# Mutational analysis of a minibinder against an actinomycete carrier domain

The surface covered by the binder was a largely helical patch of methionine, valine, leucine and phenylalanine side chains, accompanied by glutamates and stretches of loop. It belonged to a carrier domain-containing protein from Actinomycetes, and the sequence used may represent a single domain.

Target sequence: MSDQPTTAPVTAESIEQALLSFLEERTKTAVPPTQDLFASGLVSSMFAMELVVHLEQHYEVAIVGADLKLDNFRTVRQMTELVLRLRDASAAVGGA

Starting minibinder, 84 residues: SGDAEALRRFLRRALRENRDDIEYILELGDLFLAHLRGEMSAAEALERARSISPEEIAELRSASFPRREEDLYFFYPAIPEEEQ

Predicted complex (target, then binder):
């Protein structure tokens, strides 16, 4: 029985804003969603690995195989698209 | 904890000093990821990282090991020029 007024669907906007806030807290820098995080020096390769696990845990997705590659994590926009794709794949499997 | 800091210090140095040794970097990346996922303690990951000798990796390279762009995974340092 869940009659709580929960209004937090996982959307592109909500994922993007959460990631922007997360990065701003860690880097102390406002980050445009299309900025290359690696070329700009805002995110090291080690911090990027931490981002992988953060996304897995926060959005309950598995990032393995071909999804675990640099281009998927180069910008906030690309990470948002990755999470949506993985969640949409989970929803589609639920129909099968 | 001090083990987690020691692991990160070792990995940061190893990645910076061994940029051209892709096989070594990929091995280190696998250890770090296992640790971050909770599959291995920081102390265990550090001990295993230390046991990978660059000489052993260099011997694997001398066997004409092929290199592909997709072998440059997430752990490959894409650090921009900040200080020289």
């Amino acid at each position: 029985m869940s009659d709580q007024p929960t209004t937090a669907p996982v959307t592109a906007e909500s994922i993007e804003q959460a990631l922007l806030s997360f990065l701003e807290e860690r880097t102390k820098t406002a980050v445009p969603p299309t900025q290359d995080l690696f070329a700009s020096g805002l995110v090291s390769s080690m911090f990027a690995m931490e981002l992988v696990v953060h996304l897995e845990q926060h959005y309950e997705v598995a990032i393995v195989g071909a999804d675990l590659k640099l281009d998927n994590f180069r910008t906030v926009r690309q990470m948002t698209e990755l999470v949506l794709r993985l969640r949409d794949a989970s929803a589609a499997v639920g129909g099968a | 904890s001090g083990d987690a800091e020691a692991l990160r210090r070792f990995l940061r140095r190893a990645l910076r000093e061994n940029r051209d040794d892709i096989e070594y970097i990929l091995e280190l990346g696998d250890l770090f990821l296992a640790h971050l996922r909770g599959e291995m303690s920081a102390a265990e990951a550090l001990e295993r990282a230390r046991s990978i000798s660059p000489e052993e990796i260099a011997e694997l390279r001398s066997a004409s090991f092929p290199r592909r762009e997709e072998d440059l995974y997430f752990f490959y340092p894409a650090i921009p020029e900040e200080e020289q």

Every structure and every verdict on binding came from computation, not measurement. Each mutant was made from, and compared with, the incumbent, the best design up to that point. Target residues are identified as such, and all others belong to the binder.

## Mutant 1

Given p.Leu36Arg + p.Tyr76Phe, binding was expected to be greatly diminished. Leu36, in helix 2, had rested against target Met49, Glu50 and Val53, whereas loop residue Tyr76 only grazed target Ser45. The mutant could not be placed reliably, plausibly because a charge had entered a largely nonpolar contact, although neither mutation was tested alone.

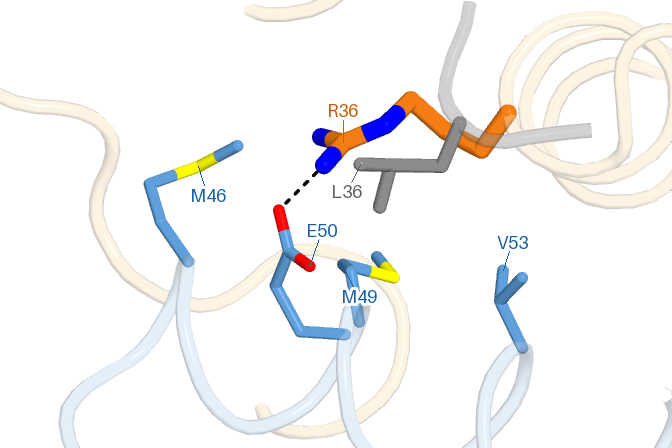
The p.Leu36Arg site, with the old side chain gray, the new one orange, and target Met46, Met49, Glu50 and Val53 blue. These views use one predicted model apiece and draw its polar contacts as dashes; the description keeps to bonds found in a majority of the models.

## Mutant 2

The mutation p.Phe75Trp yielded a binder predicted to grip about as firmly as the incumbent, and was not retained. The larger ring at this loop position kept contact with target Met49 and leaned on target Ser45, but a backbone hydrogen bond to that serine disappeared.

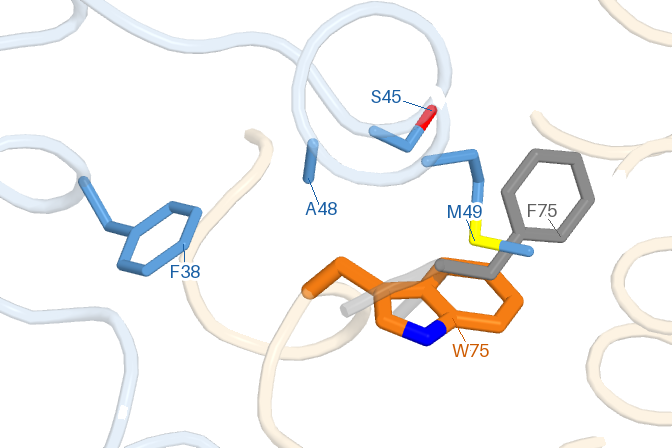
The p.Phe75Trp site near target Ser45 and Met49, with the old binder superimposed on the new pose.

## Mutant 3

With p.Arg8Trp + p.Arg37Gln, computed binding came out weaker than the incumbent's. Arg8, in helix 1, had touched target Met46 and formed a salt bridge with target Glu50. Arg37, in helix 2, had paired with target Glu56 and hydrogen-bonded to the backbone of target Ile63. The mutant docked differently: Trp8 met target Val52, Val53, Glu56 and Leu68, hydrogen-bonding to the glutamate, while Gln37 merely brushed target Leu70. These contacts apparently could not replace the charge pairs.

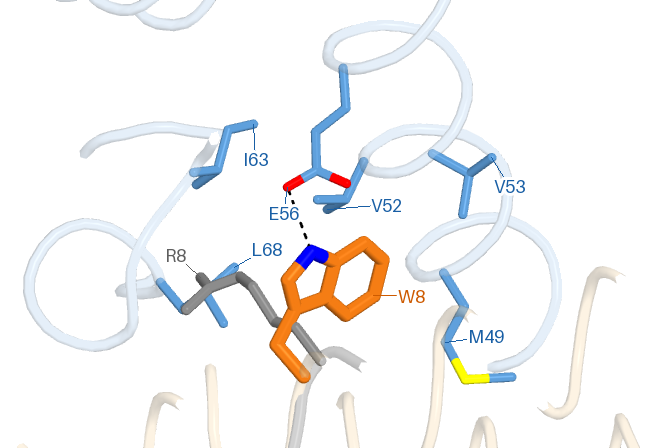
The p.Arg8Trp site near target Val52, Val53, Glu56 and Leu68, with the old binder overlaid on the new pose.

## Mutant 4

The predicted effect of p.Phe75Trp + p.Pro77Glu was stronger binding, and this mutant became the incumbent. Trp75 kept the backbone hydrogen bond to target Ser45 and lay against target Ser45, Met46 and Met49. Since tryptophan alone had been neutral, Glu77 appeared to matter, at least alongside it. Loop position 77 made no lasting target contact before or after, suggesting an indirect effect, perhaps on loop shape.

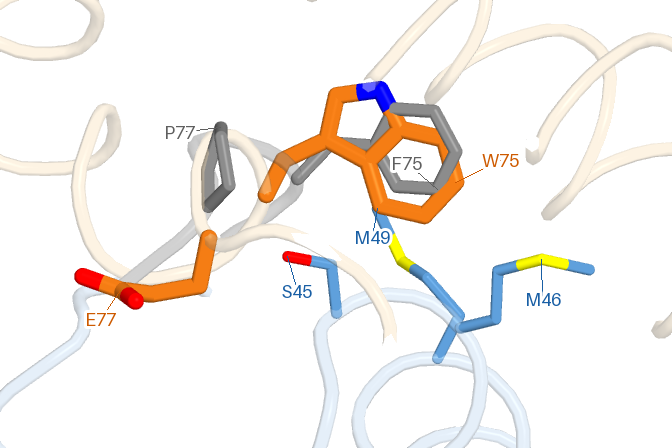
The p.Phe75Trp + p.Pro77Glu sites with target Ser45, Met46 and Met49.

## Mutant 5

With p.Leu36Val + p.Trp75Phe, the binder was expected to bind far less avidly. No dependable binding mode emerged. The shorter, branched valine may have failed to reach target Met49, Glu50 and Val53, while phenylalanine offered less surface to target Ser45 and Met46. Their contributions could not be separated.

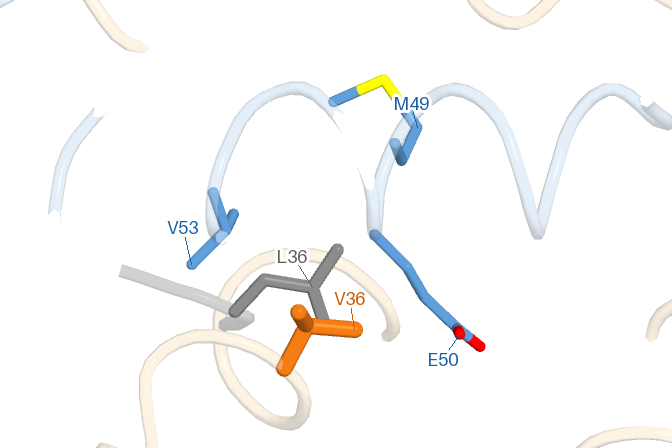
The p.Leu36Val site with target Met49, Glu50 and Val53.

## Mutant 6

Given p.Arg8Tyr + p.Arg37Gln, modelled binding was sharply diminished. The binder's placement became uncertain. As in mutant 3, neutral residues replaced the arginines paired with target Glu50 and Glu56, again suggesting that charge complementarity mattered, without revealing which arginine mattered more.

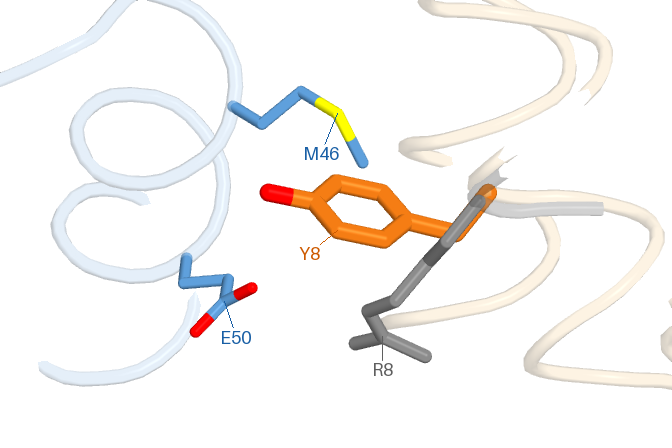
The p.Arg8Tyr site near target Met46 and Glu50, with the mutant superimposed on the earlier pose.

## Mutant 7

The pair p.Leu33His + p.Tyr76Glu yielded a binder predicted to grip much less firmly. His33, in helix 2, still touched target Met49, and position 76 remained without a stable contact. Elsewhere, Glu77 reached target Leu70, but Arg12 left target Met46, and the hydrogen bonds from Arg37 to target Ile63 and from Trp75 to target Ser45 vanished. Either a polar ring beside methionine or the added loop charge could have unsettled the interface.

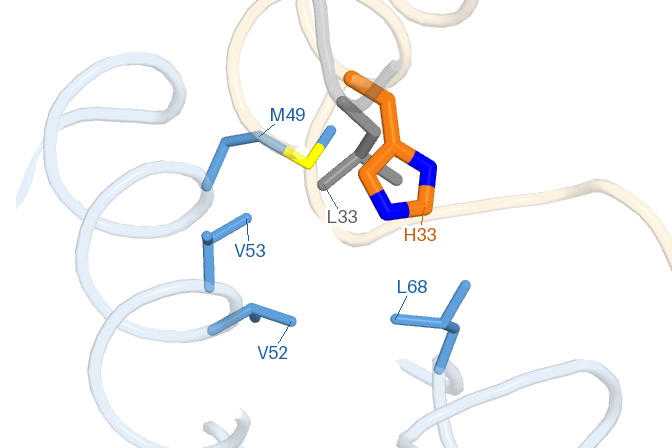
The p.Leu33His site with target Met49, Val52, Val53 and Leu68.

## Mutant 8

With p.Gly29Leu + p.Phe74Pro, computed binding came out stronger, and both mutations were carried forward. Gly29, in helix 2, had scarcely reached target Met49, whereas leucine settled against target Ser45 and Met49. In the loop, Phe74 had covered target Ala48, Met49, Val52, Leu70 and Phe73, of which proline kept only the leucine. The binder shifted, bringing Leu15 onto target Met46, while Trp75 exchanged that methionine for target Ala48 and Leu70. Leu29 may have filled a gap as Trp75 took over part of the vacated surface, but neither mutation was isolated.

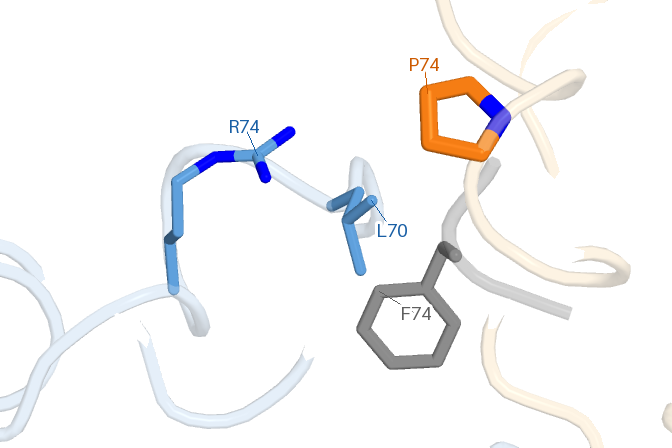
The p.Phe74Pro site near target Leu70 and Arg74, with the old binder overlaid on the new pose.

## Mutant 9

The predicted effect of p.Leu11Ala was stronger binding, making this mutant the incumbent. This helix 1 position touched target Met46 before and after, and loop residue Pro66 gained contact with target Gly65. A smaller side chain may have allowed closer seating, although the contacts did not establish this.

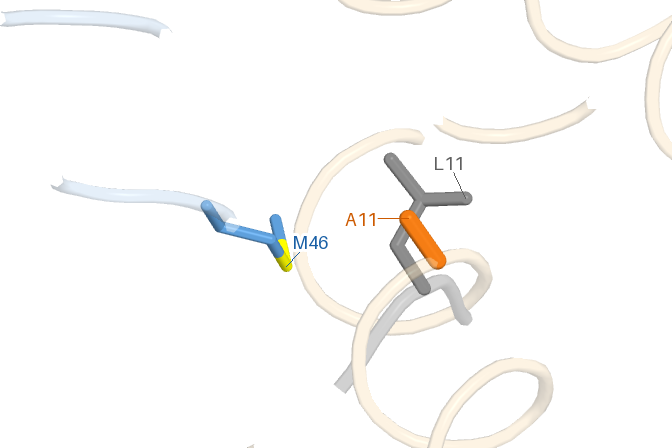
The p.Leu11Ala site with target Met46.

## Mutant 10

With p.Arg8Trp + p.Leu36Lys, the binder was expected to bind much less avidly. No convincing complex was obtained. Tryptophan could not reproduce the salt bridge to target Glu50, and lysine brought charge to where leucine had met target Met49 and Val53. Either change might have sufficed.

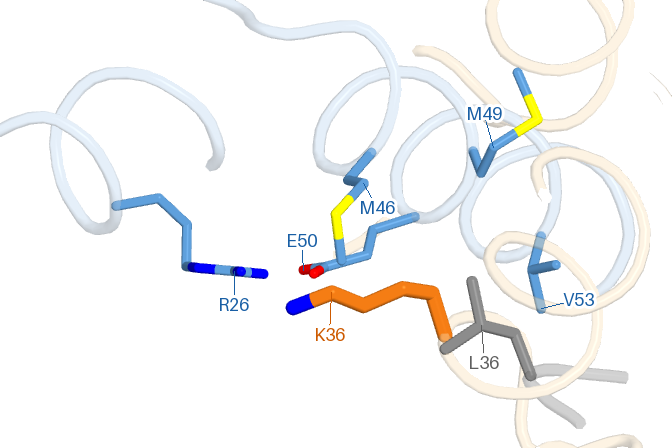
The p.Leu36Lys site near target Met49, Glu50 and Val53, with the mutant superimposed on the earlier pose.

## Mutant 11

Given p.Ser64Gly, modelled binding was greatly diminished. Loop residue Ser64 had shared a backbone-to-backbone hydrogen bond with target Gly65, and the mutant had no well-defined placement. Because glycine can form the same bond, increased loop flexibility was a plausible cause.

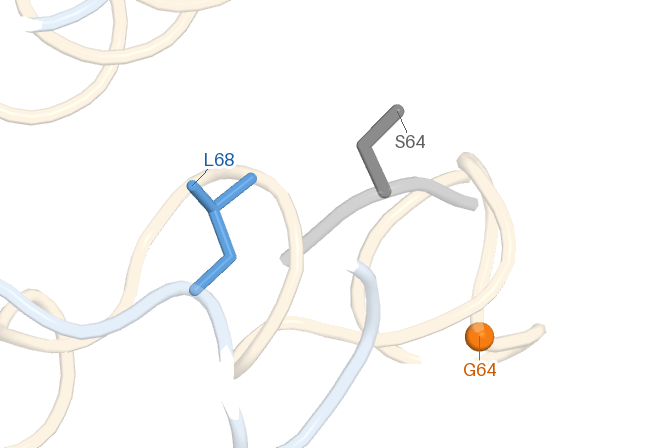
The p.Ser64Gly site near target Leu68, with the mutant overlaid on the earlier pose.

## Mutant 12

The pair p.Phe65Tyr + p.Pro74Phe yielded a binder predicted to grip far less firmly. Loop residue Phe65 had lain against target Met49 and Leu68, but tyrosine held no persistent contact, perhaps because its hydroxyl suited that nonpolar site poorly. Where Pro74 had grazed target Leu70, phenylalanine engaged target Phe38, Ala48, Val52, Leu70 and Phe73. The binder shifted and Glu77 reached target Leu70, but Ser64 and Pro66 lost target Gly65, and Trp75 lost target Lys69. The local gain apparently did not offset these losses.

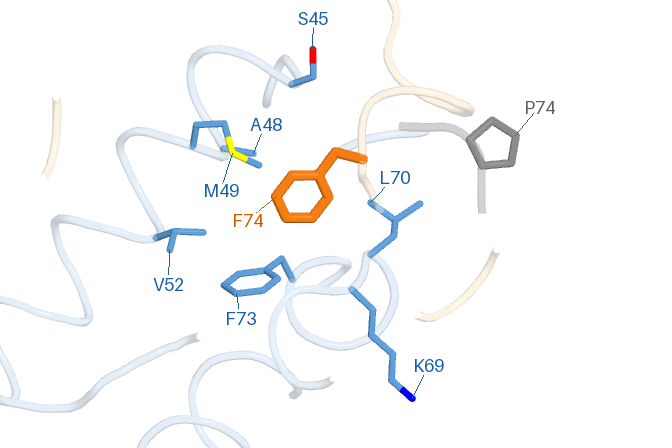
The p.Pro74Phe site near target Ala48, Val52, Leu70 and Phe73, with the old binder superimposed on the new pose.

## Mutant 13

With p.Phe32Thr + p.Phe65Met, computed binding came out much weaker. Phe32, in helix 2, had covered target Met46 and Met49, while Phe65 had met target Met49 and Leu68. The mutant could not be docked with confidence, suggesting that this hydrophobic patch needed at least one of the rings.

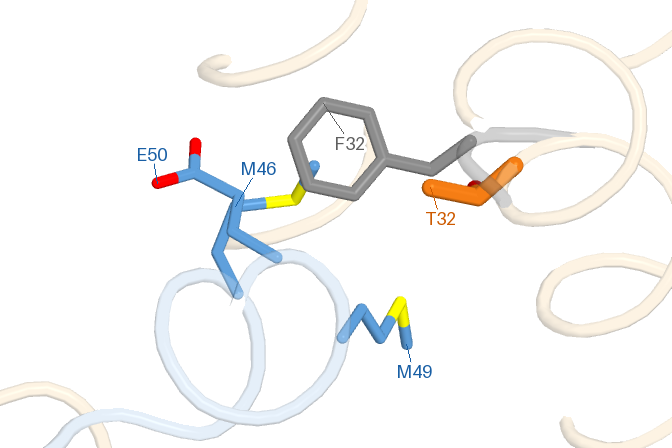
The p.Phe32Thr site with target Met46, Met49 and Glu50.

## Mutant 14

The predicted effect of p.Pro74Phe + p.Tyr76Phe was far weaker binding. This time Phe74, like proline, only skimmed target Leu70, and position 76 still lacked a stable partner. Arg37 gained target Val53, but Arg8 and Leu15 lost target Met46, and Leu29 lost target Ser45. Contacts at the mutated sites did not explain these losses.

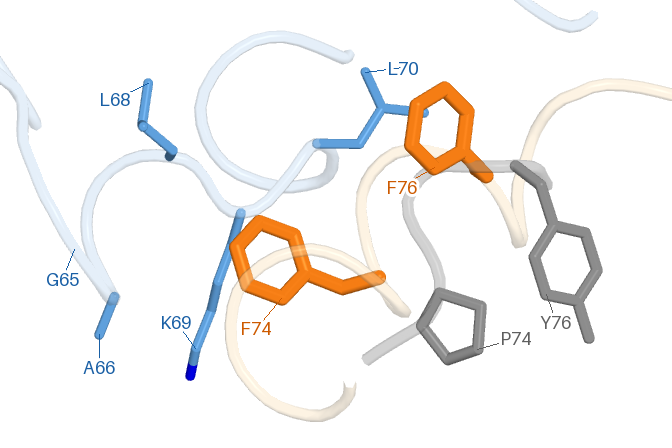
The p.Pro74Phe + p.Tyr76Phe sites with target Leu68, Lys69 and Leu70, the old binder overlaid on the new pose.

## Mutant 15

With p.Ala78Gly, the binder was expected to bind far less avidly. Loop residue Ala78 had nestled against target Phe38 and Ser45, sharing a backbone hydrogen bond with the latter. No reliable arrangement was found for the mutant, probably because removing the methyl group cost both packing and backbone restraint.

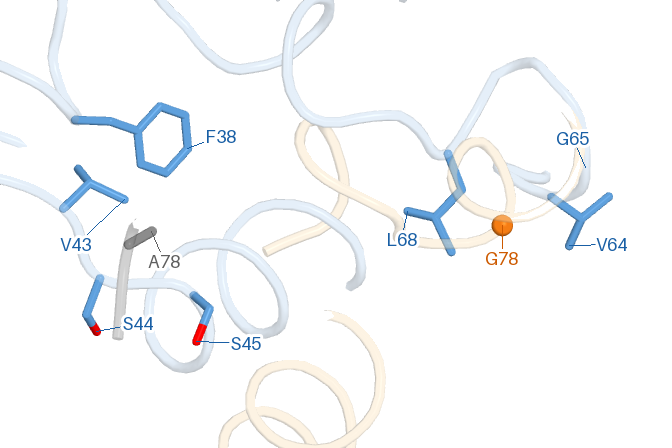
The p.Ala78Gly site near target Phe38, Ser44 and Ser45, with the mutant superimposed on the earlier pose.

## Mutant 16

Given p.Ser64Gly + p.Ile79Leu, modelled binding was severely diminished. Gly64 lost the hydrogen bond to target Gly65, while loop position 79 still only brushed target Ser45. As the binder shifted, Leu29 left target Ser45, Leu33 left target Val52, and Phe65 left target Met49. Mutant 11 suggested that the glycine alone could account for the decline.

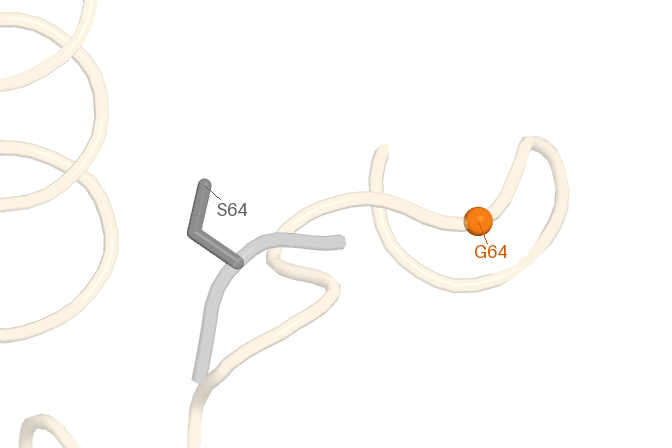
The p.Ser64Gly site, with the old binder overlaid on the new pose.

## The final design and the target's preferences

The best design was mutant 9, carrying p.Leu11Ala + p.Gly29Leu + p.Phe74Pro + p.Phe75Trp + p.Pro77Glu. It was predicted to bind far better than the starting design, through a confidently modelled interface.

Final sequence: SGDAEALRRFARRALRENRDDIEYILELLDLFLAHLRGEMSAAEALERARSISPEEIAELRSASFPRREEDLYPWYEAIPEEEQ

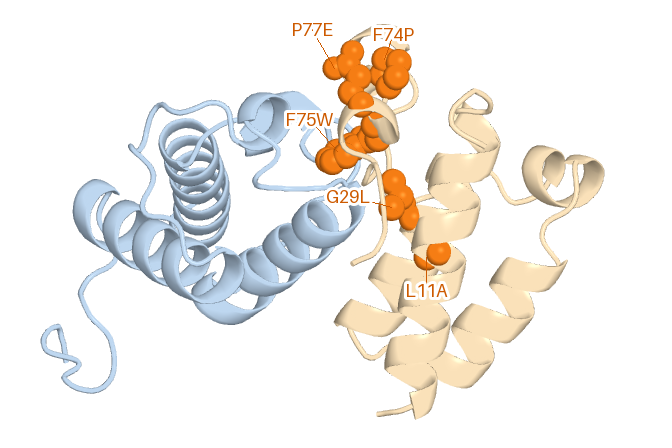
The final complex, with the target pale blue, the binder pale orange, and side chains differing from the start as orange spheres.

The predictions favored nonpolar side chains around target Met46 and Met49, supplied by Leu15, Leu29, Phe32, Leu33, Leu36 and Phe65, with alanine preferred to leucine at position 11. Beside this core, they favored positive charges at positions 8 and 37, facing target Glu50 and Glu56. In the loop, the large ring of Trp75 spanned target residues including Ser45, Met49, Leu70 and Phe73, while Ser64 and Ala78 made backbone hydrogen bonds to target Gly65 and Ser45. Leu29 was favored together with Pro74, and Trp75 together with Glu77.

The predictions argued most directly against glycine at position 64 or 78. On the evidence of paired mutations only, they also disfavored charging or shortening Leu36, neutralizing both arginines, making the hydrophobic core more polar, and restoring phenylalanine at position 74.